The target was a bacterial dihydrolipoamide acyltransferase, or possibly one domain of it.

Target sequence: MATEIRIPKLGMSATEMTLVEWMFGDGEEVAKGDVIYTVETDKSTTEIEAQASGTIHPTGEEGKVYKVGDLIGTID

Starting antibody Fv, numbered sequentially along its heavy (H:) and light (L:) chains: VH: QVQLVQSGGEVKKPGASVKVSCKASGYTFTNNLISWVRQAPGQGLEWMGWIRTYGGSTKYAQKVQGRVSMTIDTHTSTANMELRSLRSDDTAVYYCAKPGDNGRRIGLYDALGVWGQGTTVTVSS VL: DVVMTQSPLSLPVTLGQPASISCRSSQSLENELGLTLLSWFQQRPGQSPRRLIYKLSNRDSGVPDRFSGSGSGTDFTLKISRVEAEDVGVYYCMQTLQGRPTFGGGTKVEIK

The two are predicted to dock like this:
Amino acid sequence: MATEIRIPKLGMSATEMTLVEWMFGDGEEVAKGDVIYTVETDKSTTEIEAQASGTIHPTGEEGKVYKVGDLIGTID
Amino acid sequence: QVQLVQSGGEVKKPGASVKVSCKASGYTFTNNLISWVRQAPGQGLEWMGWIRTYGGSTKYAQKVQGRVSMTIDTHTSTANMELRSLRSDDTAVYYCAKPGDNGRRIGLYDALGVWGQGTTVTVSS
Amino acid sequence: DVVMTQSPLSLPVTLGQPASISCRSSQSLENELGLTLLSWFQQRPGQSPRRLIYKLSNRDSGVPDRFSGSGSGTDFTLKISRVEAEDVGVYYCMQTLQGRPTFGGGTKVEIK
């Protein structure tokens, strides 16, 4: 069963954030705890870790603004 | 054994360019980050920029923006930094560095955990 | 950019005694996840820098436990519980809060 990659709830005020960069390409293997993408808020750039091990499938576009909870990929 | 081995020292004239290489070994080079830091004689450390080994995205320090190019050669596991239009105040030891302890885990807060031996670049007329 | 200010500039120490190095930042180094993005580096004479501490208080592999990092907000401290001869060198703090590292000016530790 695939693990969804969704834009996380960070801080108290951030409801949107920019997906800055993916660290892995489609079809690559990740381990739980690997930094897999970065997001940017008005405060800082934050590194987000994989919640599961498996094959990553990024679907979110780098540079695009997303809302908390938006689906941006999967880990199978 | 994780290592970053840099190219040898260079003497250049103002206006020239220099290219410093940084060869990585002992870890998975892809999905990582290489940072460049320089140190003028008797001075502190100055971050120049970084490049992701996946995708090749870069960020450069404002002071060198427009004069620096950072590149990756995945076949040779080598990062390169080229600095153009050299000035005398570019005389420094140039270091490459990568995130430490976690070869798969690429993080800005793990940055600069492993350092190359340094490359001395001297710019004189 | 975040300004990092170190003190003292020079720190003469006695072997076997504790030493303490201060670093202040121009803004909080805490990110959205509550992590404090401060690192400490040691540069021995003639050598490359070596990271000692990352994320405020985590020692790198192979770093002796006499080194410890602490602090909060904008004030940070590197402590050496018992100075050894090999600890001579320059120590730098560094922040990475917004993906643009900046360093403190350095603190030179030398034996009296």

None of these binders was made or tested, and all structures and binding effects are predictions.

In the first trial, the model suggested that H:Asn31Asp + L:Glu32Ile left affinity for the target lower than before. In the starting design, which served as the template, H:Asn31 lay against the target's Phe24 and hydrogen-bonded to Glu28 (residues without a prefix are always the target's). L:Glu32 touched Leu10 and Thr41, hydrogen-bonding to the latter. The variant could not be placed reliably on the target. An aspartate facing Glu28 might have been repelled, but neither change was tested alone.

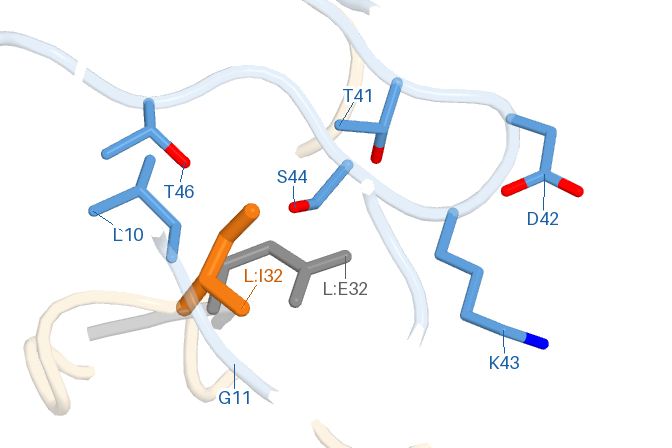
L:Glu32Ile near Leu10, Thr41 and Thr46, with the old side chain gray, the new one orange and target residues blue. Only one of the repeated predictions is pictured each time, with dashes for its possible hydrogen bonds; the text counts only contacts that most of the models share.

The second trial modeled H:Asn31Asp + H:Arg105Ser, which appeared to impair binding. H:Arg105, in CDR-H3, had formed a salt bridge with Glu49 that serine could not supply. Again the binding pose was uncertain. Both changes made the binder more negative opposite acidic residues, and the recurrence of H:Asn31Asp cast suspicion on it without settling the matter.

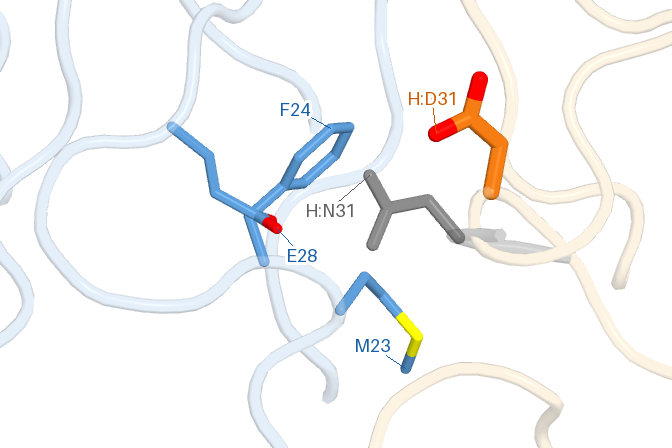
H:Asn31Asp, laid onto the template's pose, near Met23, Phe24 and Glu28.

According to the structural model, H:Tyr54Val + L:Leu97Gln decreased binding in the third trial. H:Tyr54, in CDR-H2, had covered Met23, Phe24 and Gly25 and hydrogen-bonded to the Gly25 backbone, while L:Leu97, in CDR-L3, rested on Ser44. No dependable pose emerged. Shrinking the ring to valine or making the leucine polar could each have cost packing.

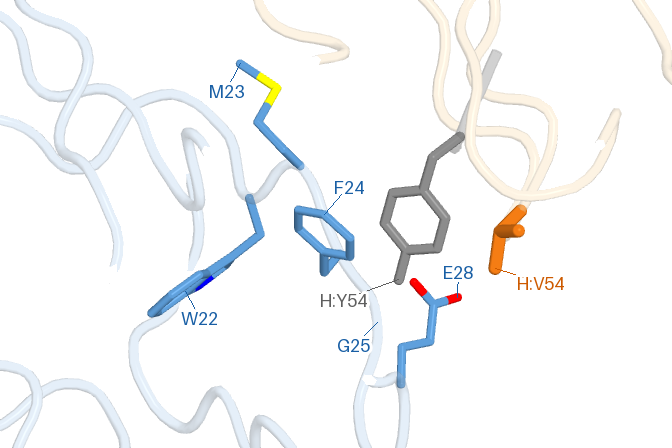
H:Tyr54Val near Met23, Phe24 and Gly25.

For the fourth trial, L:Asn31Asp gave predicted affinity on a par with the template. This CDR-L1 residue only grazed Ser44 in either form, which may explain the tolerance. Elsewhere H:Arg104 lost its salt bridge to Asp34, at no evident cost. The change was not kept.

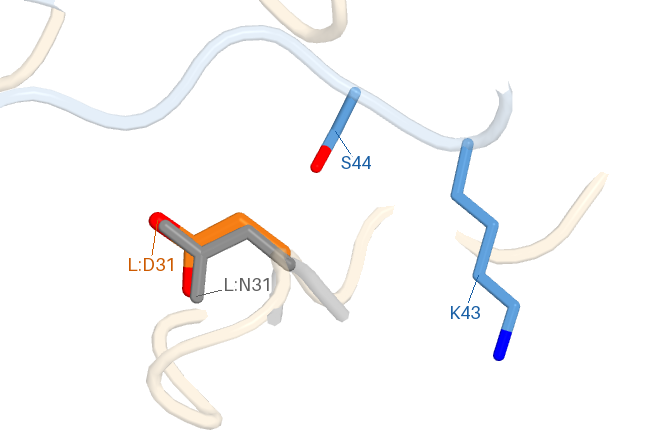
L:Asn31Asp near Lys43 and Ser44.

After H:Ile106Ser + H:Gly107Phe, the fifth trial, the modeled interface was plausibly more stable. Both CDR-H3 positions had made only glancing contact with Val35 and Glu47. Now H:Ser106 hydrogen-bonded to Glu47, as did the backbone of H:Phe107. H:Leu108 gained packing on Thr45, and L:Leu97 formed a backbone-to-backbone hydrogen bond with that same residue.

The salt bridge to Glu49 passed from H:Arg105 to H:Arg104, which let go of Asp34, and L:Leu33 lost Leu10. A closer fit along the strand carrying Thr45 and Glu47 probably outweighed these losses. The pair, whose separate contributions were unknown, entered the template.

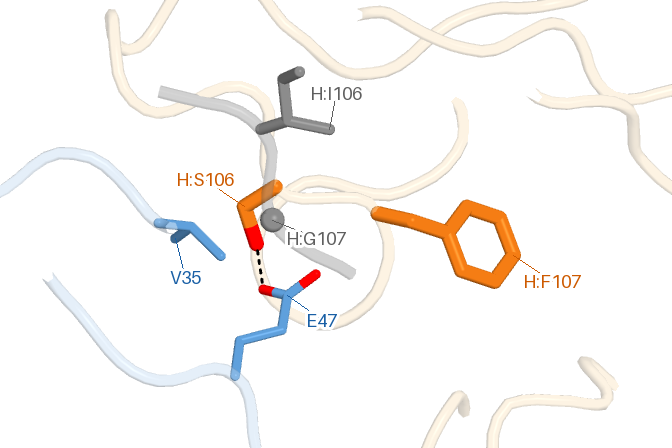
H:Ile106Ser + H:Gly107Phe near Val35 and Glu47.

In the sixth trial, the model suggested that H:Arg52Phe left affinity about where it was. The CDR-H2 arginine had packed against Glu21 and Met23 and formed a salt bridge with Glu21. Phenylalanine preserved the packing without the charge, and H:Tyr54 picked up contact with Glu28. Covering this surface may have mattered more than pairing its charge. The template retained arginine.

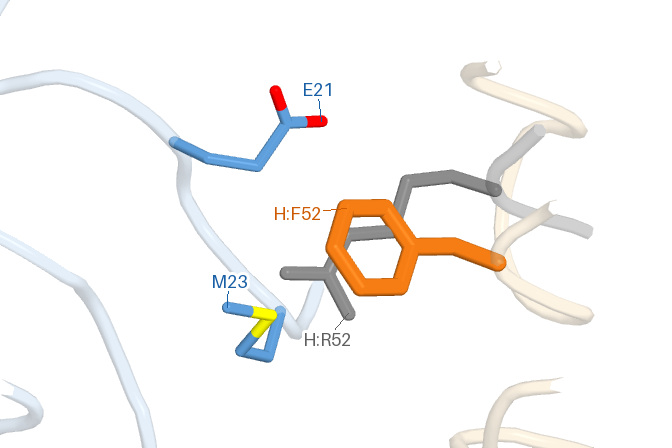
H:Arg52Phe near Glu21 and Met23.

The seventh trial modeled L:Leu33Phe, which appeared to impair binding severely. The CDR-L1 leucine had sat against Thr46, and with phenylalanine the complex had no reliable pose. Since both side chains are hydrophobic, shape was the likelier problem: a broad, rigid ring may not have fitted the space.

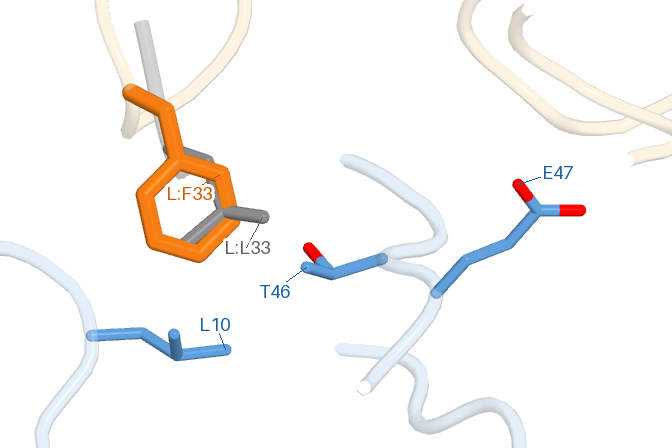
L:Leu33Phe near Leu10, Thr46 and Glu47.

According to the structural model, H:Tyr54Phe + H:Gly103Glu increased binding in the eighth trial. The tyrosine had packed on Phe24 and Gly25, whereas phenylalanine only brushed them and Glu28. H:Gly103 had no consistent partner, and its replacement just reached Asp34. L:Leu33 regained Leu10, while H:Asn31 lost Phe24. These contacts did not explain the gain, especially with two acids now near each other. Both changes were carried forward.

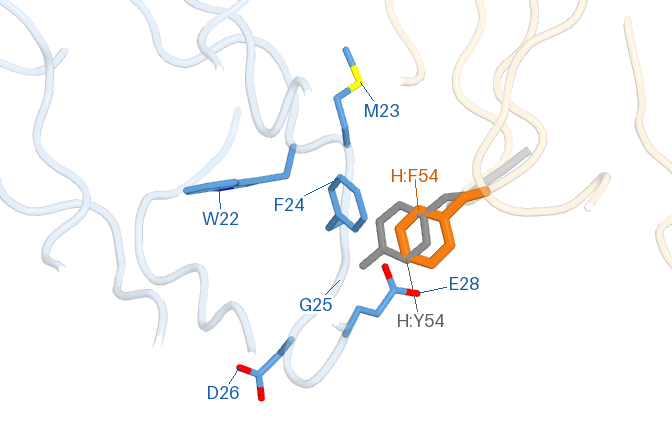
H:Tyr54Phe near Phe24, Gly25 and Glu28.

For the ninth trial, H:Arg52Trp + H:Ser57Tyr gave a predicted loss of affinity. Tryptophan still lay on Glu21 and Met23 but lacked the arginine's salt bridge to Glu21 and its hydrogen bond to the Trp22 backbone. H:Ser57 had also hydrogen-bonded to Glu21, while tyrosine merely skimmed Glu62. Because H:Arg52Phe had been tolerated, the cost may have come from removing both polar partners of Glu21, or from the bulk of the new rings.

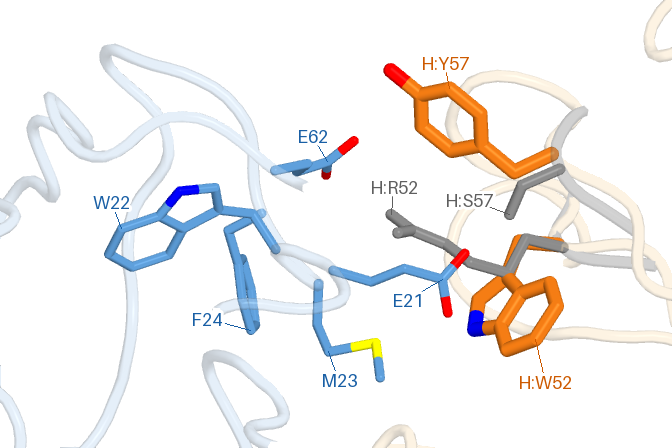
H:Arg52Trp + H:Ser57Tyr near Glu21, Trp22, Met23 and Glu62.

After H:Arg104Glu, the tenth trial, the modeled interface was plausibly less stable. In the current template, the arginine lay on Gly33 and made a backbone-to-backbone hydrogen bond with Val35. Glutamate kept no lasting contact. A negative charge close to Asp34, and next to H:Glu103, may have pushed this part of the loop away, taking even the backbone bond with it.

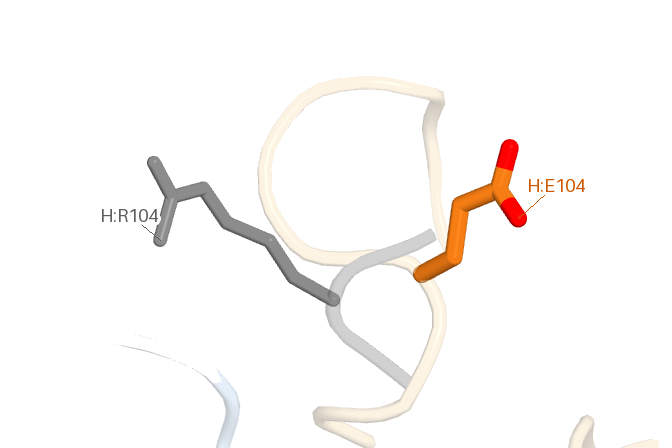
H:Arg104Glu, with the old binder laid onto the new pose and no target residue close enough to be drawn.

In the eleventh trial, the model suggested that L:Glu32Leu left affinity much higher than before. Leucine gave up the hydrogen bond to Thr41 but kept the packing on Leu10 and Thr41, extended it to Met17 and Thr46, and hydrogen-bonded to Thr46 through its backbone. Elsewhere H:Arg104 settled on Asp34, H:Arg105 settled on Met23, and L:Gln98 hydrogen-bonded to the Asp42 backbone.

This largely nonpolar patch probably suited leucine better than a carboxylate, which is costly to strip of water. Isoleucine had been tried here only alongside H:Asn31Asp, so its own merit remained unknown. L:Leu32 joined the template.

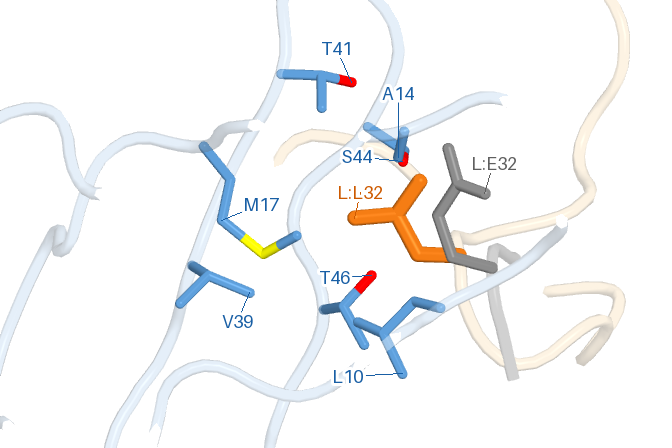
L:Glu32Leu near Leu10, Met17, Thr41 and Thr46.

The twelfth trial modeled L:Asn31Asp + L:Leu97Ile, which appeared to impair binding. Aspartate, like asparagine, lightly touched Ser44, Thr45 and Thr46, and isoleucine kept both the packing on Ser44 and the backbone bond with Thr45. H:Arg104 traded its packing on Asp34 for a hydrogen bond to the Gly33 backbone, and L:Gln27 gained one to the Lys43 backbone. Such modest shifts offered no clear explanation.

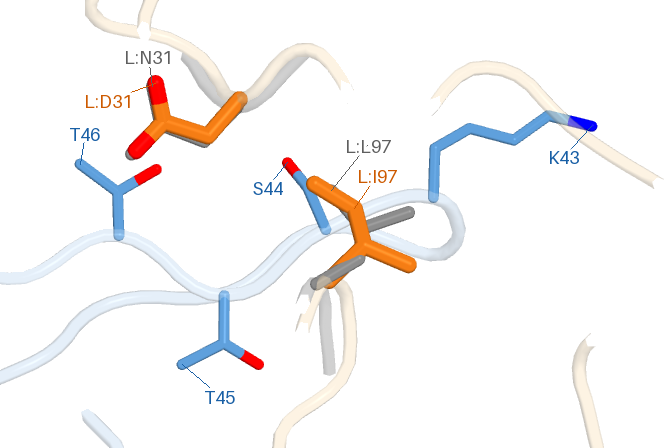
L:Asn31Asp + L:Leu97Ile near Lys43, Ser44, Thr45 and Thr46.

According to the structural model, L:Asn31Asp alone decreased binding sharply in the thirteenth trial. Its own light contacts were unchanged, but the neighboring L:Leu32 lost Met17 and its backbone bond to Thr46. H:Arg104 also left Asp34, although H:Leu108 gained Thr46. The same change had been neutral in the fourth trial, so asparagine may have become important only once there was a well-seated leucine beside it to support.

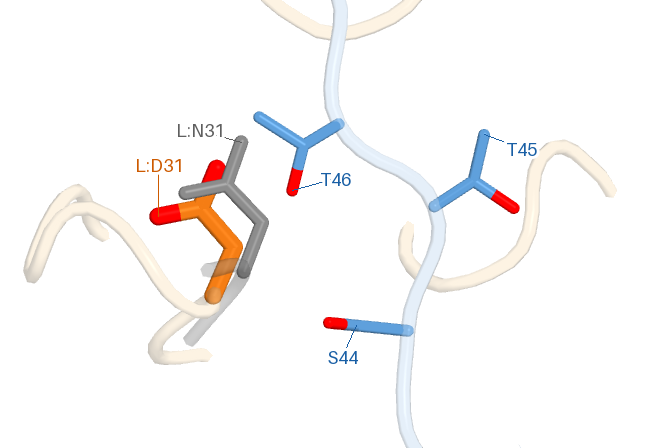
L:Asn31Asp near Ser44, Thr45 and Thr46.

For the fourteenth trial, H:Phe107Tyr + L:Asn31Phe gave a large predicted loss of affinity. H:Phe107 had by now come to rest on Met23 while keeping its backbone bond to Glu47, and L:Asn31 skirted Ser44 to Thr46. The variant's pose was too uncertain to interpret. A hydroxyl near Met23 or a bulky ring next to L:Leu32 could have been responsible.

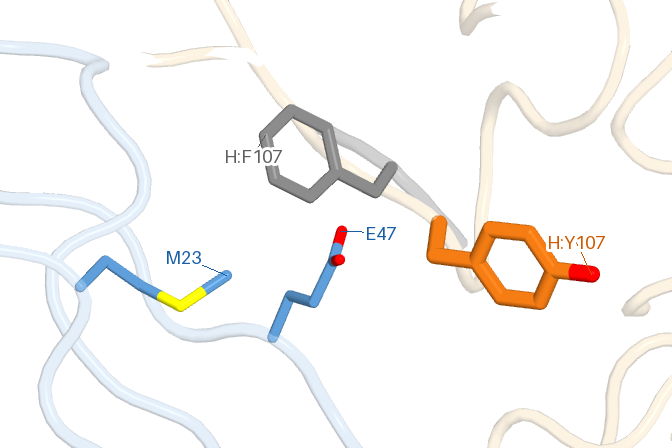
H:Phe107Tyr, laid onto the template's pose, near Met23 and Glu47.

After H:Gly55Ser + L:Asn31Asp, the fifteenth trial, the modeled interface was plausibly far less stable. H:Gly55 had no regular contact, and serine only just reached Glu21. The aspartate stayed at the edge of Ser44 to Thr46, but L:Leu32 again lost Met17, and H:Arg104 lost both Asp34 and its backbone bond with Val35. New contacts, a salt bridge from H:Arg105 to Glu28 and packing of H:Leu108 on Thr46, did not compensate. L:Asn31Asp alone could have accounted for a drop this large.

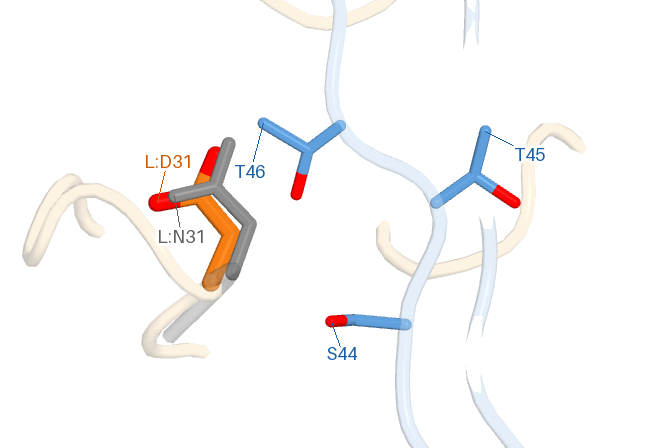
L:Asn31Asp near Ser44, Thr45 and Thr46.

In the sixteenth trial, the model suggested that H:Leu108Ile + L:Leu97Ile left affinity lower than before. H:Ile108 preserved the packing on Thr45 and Glu47 and the backbone bond to Glu47, and L:Ile97 preserved its contacts with Ser44 and Thr45. However, L:Leu32 lost Met17, Thr41 and its bond to Thr46, while H:Arg105 gained a salt bridge to Glu28 and L:Gln27 a bond to the Lys43 backbone. Isoleucine branches closer to the backbone than leucine, which may have shifted the loops enough to unseat L:Leu32.

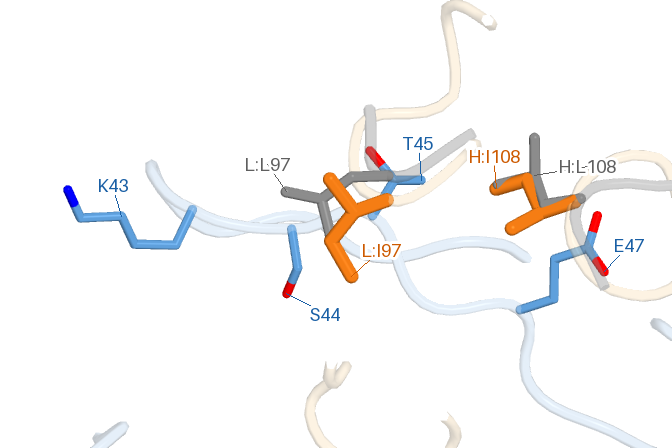
H:Leu108Ile + L:Leu97Ile near Ser44, Thr45 and Glu47.

The seventeenth trial modeled H:Tyr109Ser, which appeared to leave binding essentially unaffected. The CDR-H3 tyrosine had packed on Glu47 and hydrogen-bonded to its backbone, whereas serine scarcely reached it. The bonds from H:Phe107 and H:Leu108 may have been enough to hold Glu47. The template kept tyrosine.

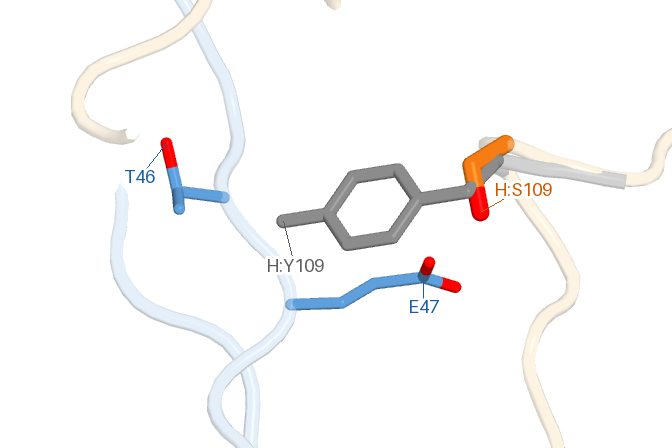
H:Tyr109Ser near Thr46 and Glu47.

The best design was therefore the template from the eleventh trial, carrying H:Tyr54Phe + H:Gly103Glu + H:Ile106Ser + H:Gly107Phe + L:Glu32Leu. It was predicted to bind far better than the starting design, with a confidently modeled interface.

Final sequence: VH: QVQLVQSGGEVKKPGASVKVSCKASGYTFTNNLISWVRQAPGQGLEWMGWIRTFGGSTKYAQKVQGRVSMTIDTHTSTANMELRSLRSDDTAVYYCAKPGDNERRSFLYDALGVWGQGTTVTVSS VL: DVVMTQSPLSLPVTLGQPASISCRSSQSLENLLGLTLLSWFQQRPGQSPRRLIYKLSNRDSGVPDRFSGSGSGTDFTLKISRVEAEDVGVYYCMQTLQGRPTFGGGTKVEIK

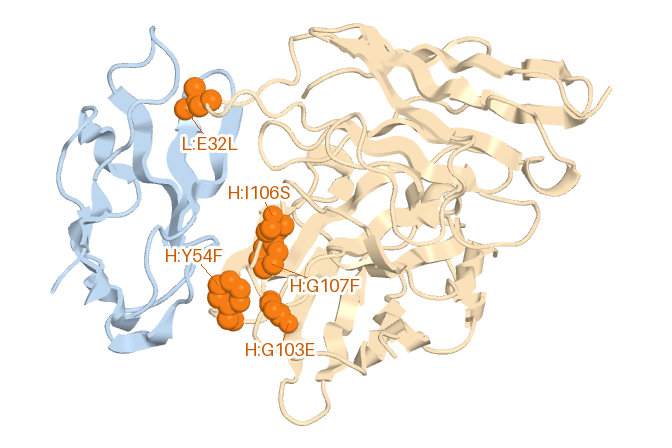
The whole final complex, with the target pale blue, the binder pale orange and side chains that differ from the start shown as orange spheres.

The predictions favored, above all, a leucine at L:32 covering Leu10, Met17, Thr41 and Thr46, flanked by L:Asn31 and L:Leu33. They also favored a close hold on the Ser44 to Glu47 strand through backbone hydrogen bonds from L:Leu97, H:Phe107 and H:Leu108, with L:Gln98 bonding to the adjoining loop. Serine at H:106 and phenylalanine at H:107 were favored as a pair. On the heavy chain, the preferred design placed aromatic rings at H:54 and H:107 against Met23, kept polar partners for Glu21 at H:52 and H:57, and held arginine at H:104 beside Asp34. H:52 also accepted phenylalanine, and H:109 accepted serine.

The predictions argued against phenylalanine at L:33, glutamate at H:104, and aspartate at L:31 once L:Leu32 was present. Aspartate at H:31 and isoleucine at L:97 or H:108 were disfavored less certainly, having been tried only in pairs. Although the target surface was acidic, individual salt bridges often proved dispensable, and the models seemed to reward well-fitted nonpolar packing and backbone hydrogen bonds more consistently.